Substitutions in a minibinder against an ASCH domain-containing protein

Our target is an ASCH domain-containing protein from the Patescibacteria group, or possibly one domain of it: MKTIKFREYLVPLVLSGEKDCTWRLFDDKDIQVGDNVLLLNWNTKEQFGSALIVSVKEKMLKELQDSDFEGHEKFESTEKMYEEYRKYYGDKVAPESVVKIIRFTLQS

Our starting minibinder has 89 residues: GKEPTKENLKLIRKIAEEIVKSKELKKFYEDLYFQAFVRRIKRKAEEGNFKQFLANFLALILNLKEKDEKGELKELIKLYEKAYKELAQ

Co-folded model of the target and the binder:
Amino acid sequence: MKTIKFREYLVPLVLSGEKDCTWRLFDDKDIQVGDNVLLLNWNTKEQFGSALIVSVKEKMLKELQDSDFEGHEKFESTEKMYEEYRKYYGDKVAPESVVKIIRFTLQS
Amino acid sequence: GKEPTKENLKLIRKIAEEIVKSKELKKFYEDLYFQAFVRRIKRKAEEGNFKQFLANFLALILNLKEKDEKGELKELIKLYEKAYKELAQ
């Protein structure tokens, strides 16, 4: 079963429906439209729900538009976005890096 | 899913205002990602969107607990947790 992990502080936003979009750089799980996925708490490793994948798009980070942020937490600037992603993925993060924009519907 | 009281709707607006004005959080707020949380909380309180306010307030509390490695916000976090629990009853 494919999984998506969220930091613990994002879990309430996913459960409320405020967050129904996640962005993944360097995704090796091959998540596709129509997949059913388990939603895991990153900190505890416990499942908190499940979701249906309804959209998957790929863009370079430099190509992101305001509409790509619907259902996703927002950054004040692109520079701050790069800083945040570099904390997780390192200095290889660049404007040309491809991000997978995944939209999902909470099932339970 | 409980409908909020008029008092609860006033309380969430007061909590949002206190968060925006907090000197303790302001020192912590140089992370612009975190500033987006604060703006969202303020907007949900002003709209009277009780359900989404509580979700964002809990998200804020959990984020502060994760970031506050030195425990400098320990008492503020406890106050927020108490307020959240009272509102979520």

On the target, the site includes a helix carrying Y9, L10, P12, L13 and S16, flanked by R7 and E18. Alongside are a loop from H72 to E76 and a charged helical stretch from K80 to K87. Every structure and outcome here is a computed best guess, not a measurement. Each round substitutes binder residues in the running best, initially the starting design.

Round 1 pairs L to V at position 58 with L to A at position 62. Predicted binding strength is lower than for the running best. Both substitutions trim hydrophobic side chains on helix 4, but neither design is placed reliably on the target, so contacts can't explain the drop.

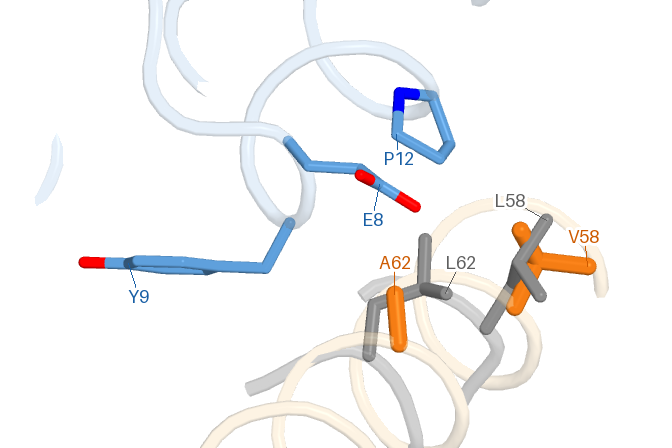
L to V at position 58 and L to A at position 62, with old side chains gray, new ones orange, and target E8, Y9 and P12 blue. These views use one predicted model apiece and draw its polar contacts as dashes; a bond that most other predictions lack is treated as absent in the text.

Round 2 is L to P at position 32, on helix 3. So here's the deal: it's expected to bind about the same. The placement remains too uncertain to interpret, and we keep the starting design.

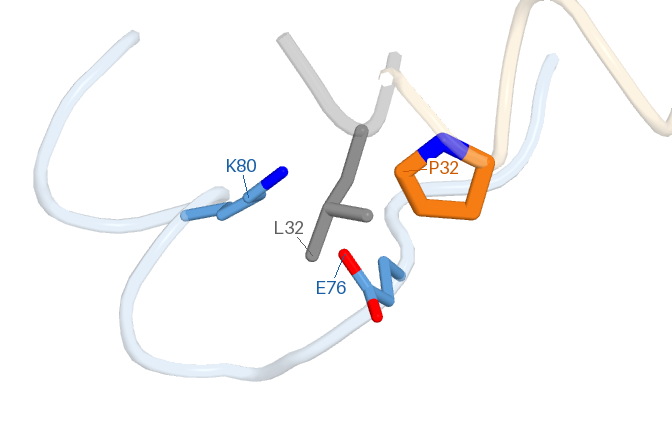
L to P at position 32, with target E76 and K80.

Round 3, Q to Y at position 52, behaves as an improved binder in the prediction. We now have a credible complex, where this helix 4 tyrosine lies against target S16 and E18, perhaps helping to settle the binder. Y52 carries forward.

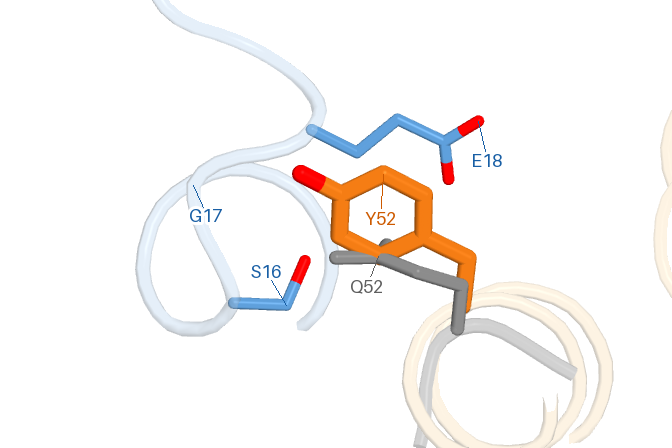
Q to Y at position 52, with target S16, G17 and E18.

Round 4 is N to Q at position 63, on helix 4. Computed binding strength seems level with the running best. Either amide touches target Y9, although binder E30 loses its salt bridge to target K87 and binder F37 leaves Y9. We keep N63.

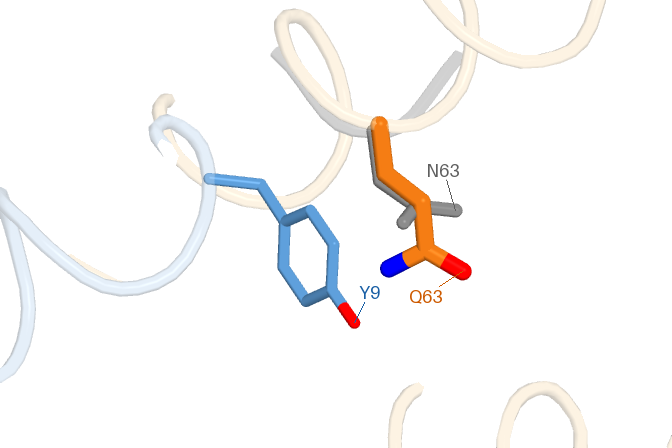
N to Q at position 63, with target Y9.

Round 5 is R to V at position 40, on helix 3. Here's the deal: it's predicted to bind worse. The arginine only grazes target L13 and E73, yet with valine the binder's placement becomes uncertain. Its reach or its charge near the acidic E73 may matter, and R40 stays.

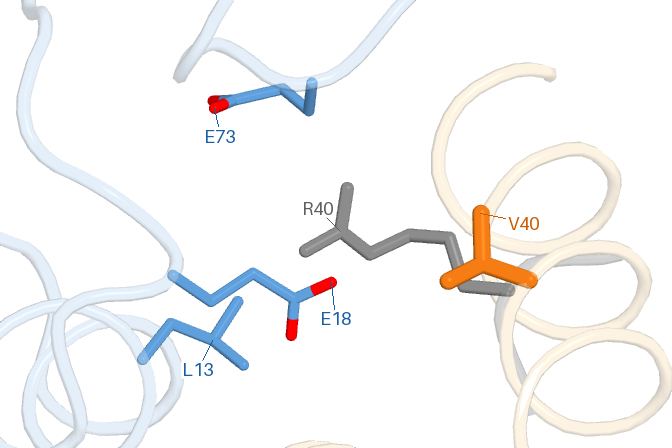
R to V at position 40, overlaid on the earlier pose, with target L13, E18 and E73.

Round 6 combines R to V at position 40 with K to L at position 44. This variant is modelled as a severely compromised binder, with no dependable placement. On helix 3, K44 forms a salt bridge with target E18, which leucine cannot do. That may explain why the pair fares worse than V40 alone. We take neither.

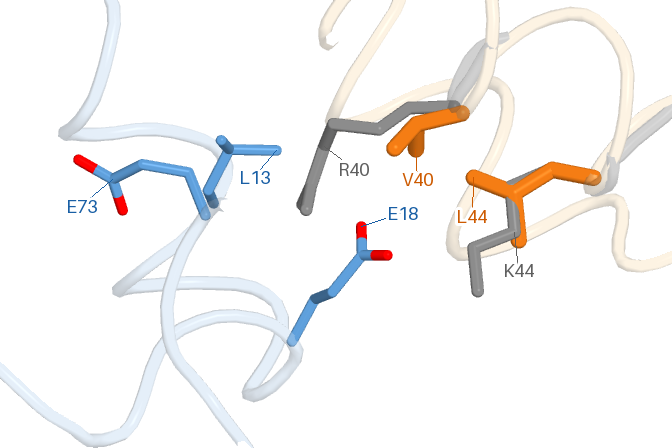
R to V at position 40 and K to L at position 44, overlaid on the earlier pose, with target L13, E18 and E73.

Round 7 is N to F at position 63. Predicted binding strength is far higher than for the running best. The partner is still target Y9, but an aromatic ring presumably covers it better than either amide. Binder Y33 also gains packing against target Y9 and L10, while binder L32 trades target K80 for F75. Binder E30 loses its bridge to target K87, but F63 carries forward.

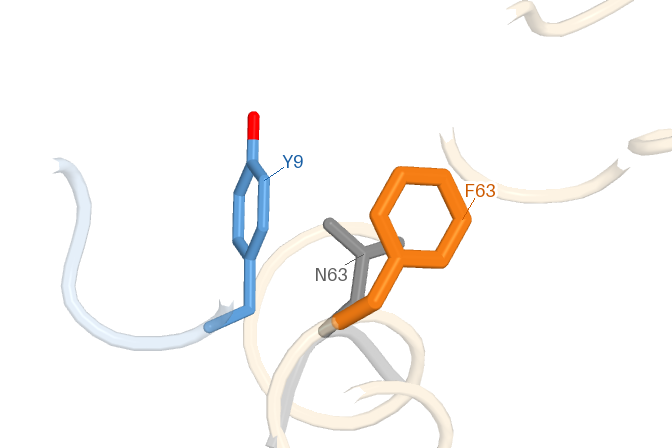
N to F at position 63, with target Y9.

Round 8 is L to M at position 62, and the deal is that we expect it to bind worse. Both residues rest against target E8, Y9 and P12, so the contacts don't explain it. Perhaps flexible methionine costs more to hold still. L62 stays.

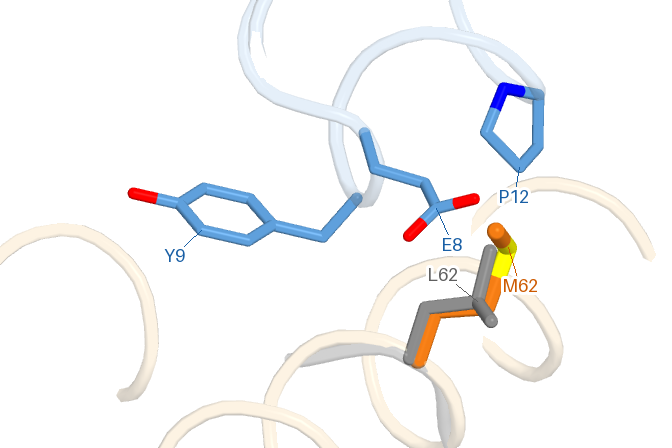
L to M at position 62, with target E8, Y9 and P12.

Round 9, E to F at position 66, behaves as a much poorer binder in the prediction. This helix 4 glutamate makes a salt bridge to target R7 and a hydrogen bond to target N43. Phenylalanine preserves only the packing against target Y9, suggesting that those polar links matter. We keep E66.

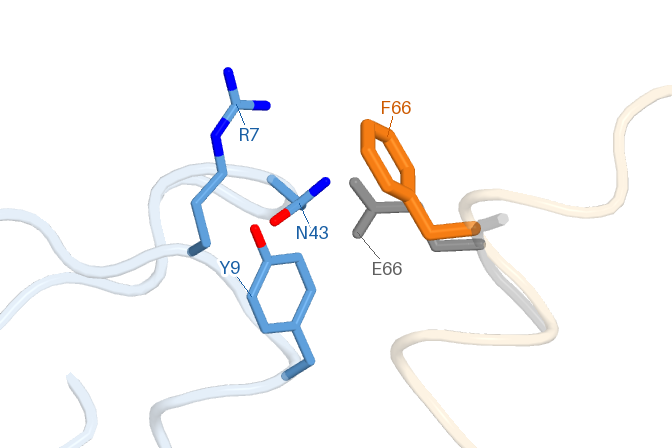
E to F at position 66, with target R7, Y9 and N43.

Round 10 is L to F at position 62. Modelled binding strength seems level with the running best. The ring meets the same target E8, Y9 and P12, so there is apparently room for extra bulk but no reward. Leucine remains.

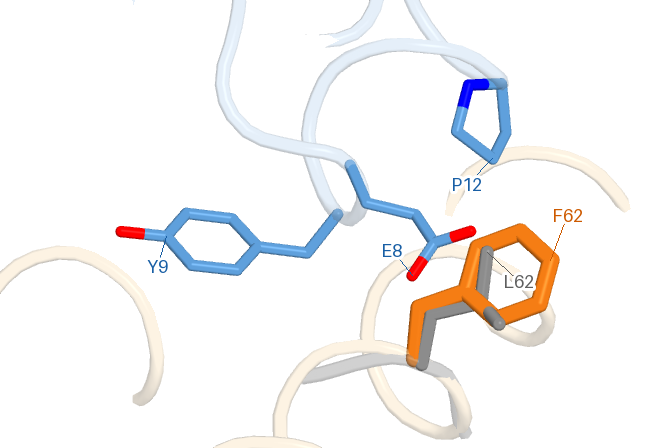
L to F at position 62, with target E8, Y9 and P12.

Round 11 is Y to L at position 33, on helix 3. Here's the story: predicted binding is about the same. Leucine still touches target Y9 and E73, but both it and binder F37 lose target L10, apparently at little cost. Y33 stays.

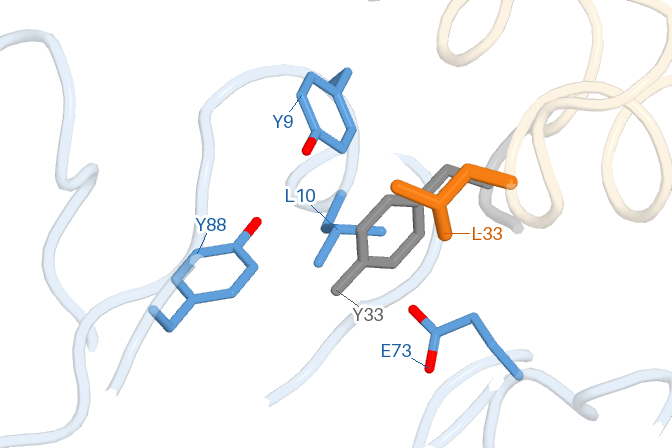
Y to L at position 33, with target Y9, L10, E73 and Y88.

Round 12, L to D at position 32, is modelled as a compromised binder. Leucine lies against target F75, whereas aspartate touches target K80 and sits near target E76 and E84. Lost hydrophobic contact and repulsion between acids are plausible causes. We keep L32.

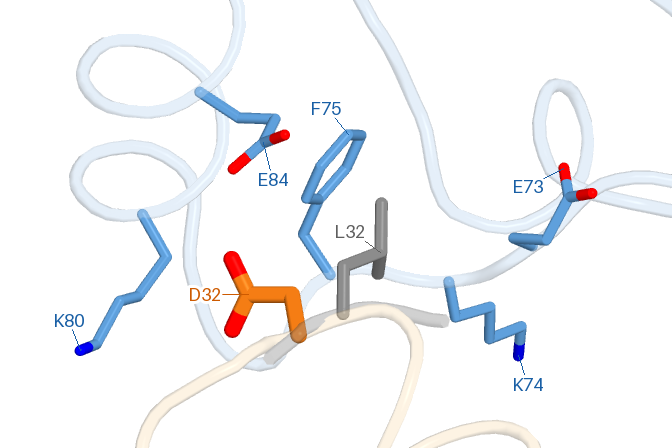
L to D at position 32, with target E73, K74, F75, K80 and E84.

Round 13 is Y to N at position 52. Expected binding strength is level with the running best. Asparagine keeps contact with target E18, while both it and binder K51 let go of target S16. The ring therefore seems dispensable in this background, though we retain it.

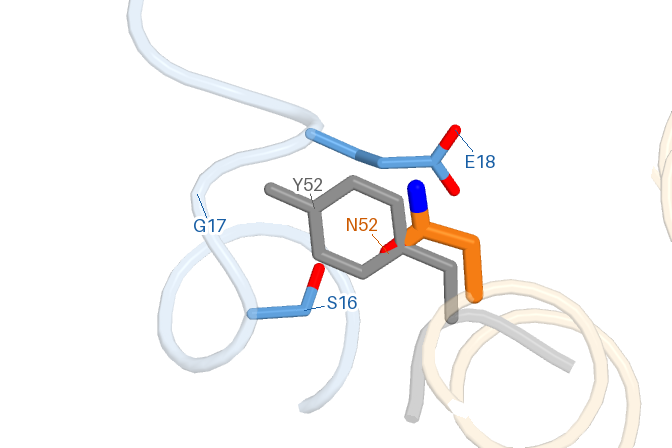
Y to N at position 52, with target S16, G17 and E18.

Round 14 is Y to E at position 33. The deal here is that it's computed to bind about the same. Glutamate gives up target L10 and E73 but stays against target Y9, adding a hydrogen bond. That may offset binder F37 leaving target L10 and L13, and binder N56 losing its hydrogen bond to target E18. Y33 remains.

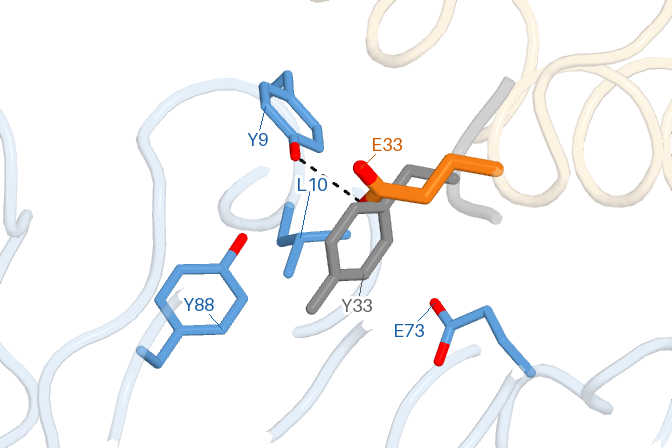
Y to E at position 33, with target Y9, L10, E73 and Y88.

Round 15 pairs L to P at position 32 with K to W at position 44. It behaves as an improved binder in the prediction. Proline keeps the contact with target F75. Where lysine by now only brushes target E18, tryptophan packs against it and donates a hydrogen bond, and binder Q35 gains a hydrogen bond to target E76. It's tempting to credit tryptophan, but neither substitution is tested alone in this background. Both carry forward.

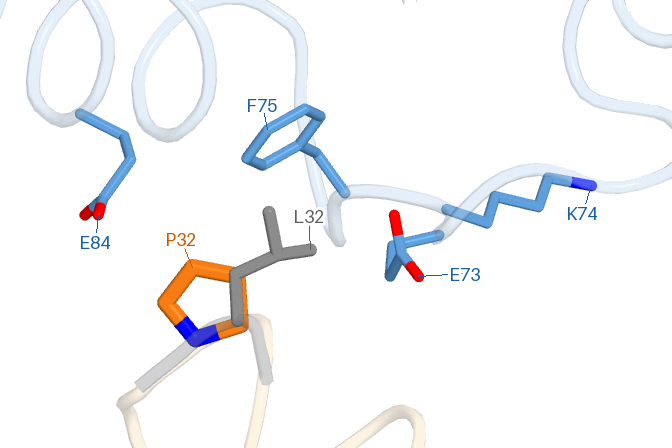
L to P at position 32, with target E73, K74, F75 and E84.

Round 16 is K to Y at position 67, on helix 4. Predicted binding strength seems unchanged. Tyrosine removes a positive charge near target R7 and touches target Y9, which sounds helpful, so the contacts don't explain the tie. K67 stays.

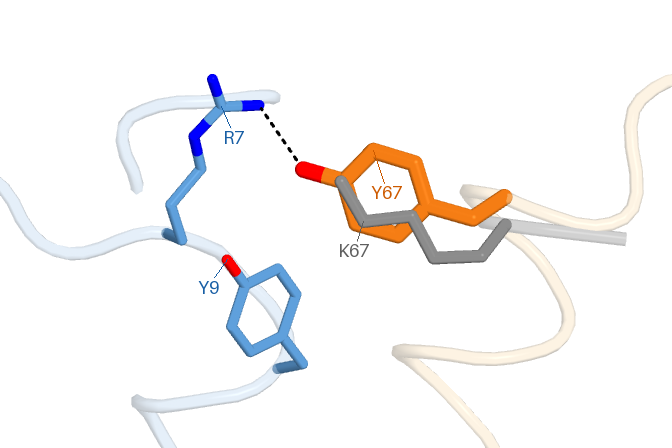
K to Y at position 67, with target R7 and Y9.

Round 17 is A to I at position 36, on helix 3. So here's the deal: it's predicted to bind far better. Alanine makes no consistent contact, while isoleucine reaches target E73, K74 and F75, probably filling a gap beside that loop. Binder E30 and P32 now engage target K80, and binder D31 forms a salt bridge with target K87. Binder Q35 loses its hydrogen bond and binder F37 leaves target L13, but I36 carries forward.

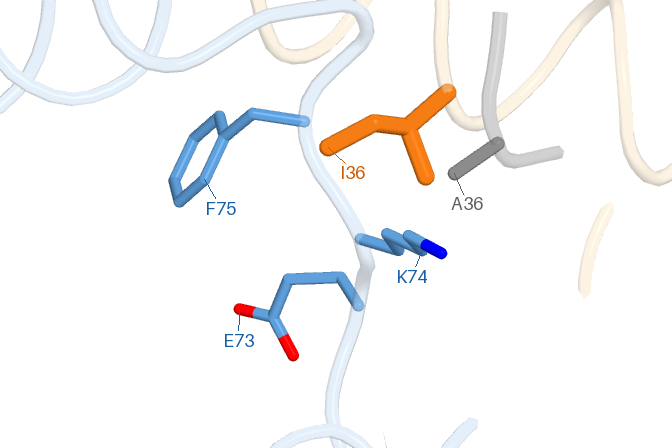
A to I at position 36, with target E73, K74 and F75.

Round 18 combines E to Y at position 30, in a loop, with F to V at position 37, on helix 3. It is modelled as a badly compromised binder. Tyrosine loses glutamate's salt bridge and backbone hydrogen bond to target K80, and binder D31 loses its bridge too. Valine abandons target Y9 and L10 and merely skims L13. New contacts from binder Y33 and A59 apparently don't compensate. We can't divide the blame, and we take neither substitution.

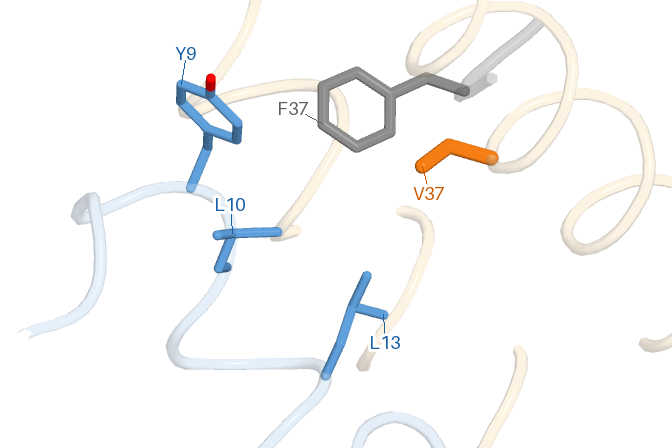
F to V at position 37, with target Y9, L10 and L13.

The best design overall carries P32, I36, W44, Y52 and F63, and is predicted to bind far better than the start: GKEPTKENLKLIRKIAEEIVKSKELKKFYEDPYFQIFVRRIKRWAEEGNFKYFLANFLALILFLKEKDEKGELKELIKLYEKAYKELAQ

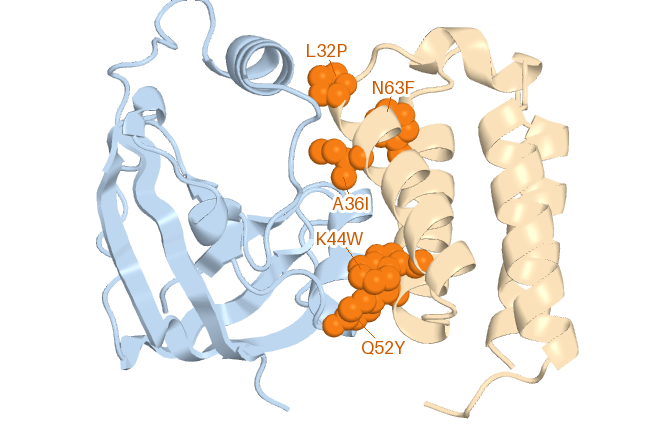
The final complex, with the target pale blue, the binder pale orange, and side chains that differ from the start as orange spheres.

So what does this target want? The predictions most clearly favor an aromatic ring at binder position 63 against target Y9, and a substantial hydrophobic side chain at 36 against the target's E73 to F75 loop. They favor leucine or phenylalanine at 62 and the pairing of P32 with W44, while positions 33, 52 and 67 tolerate some variety once F63 is present.

Around that packing, they favor complementary charges: binder E66 facing target R7, binder R40 facing target E18, and probably binder E30 and D31 facing target K80 and K87. They argue against aspartate at 32, methionine at 62, shrinking 58 and 62 together, losing E30 and F37 together, and trading the charges at 40 or 66 for hydrophobic side chains.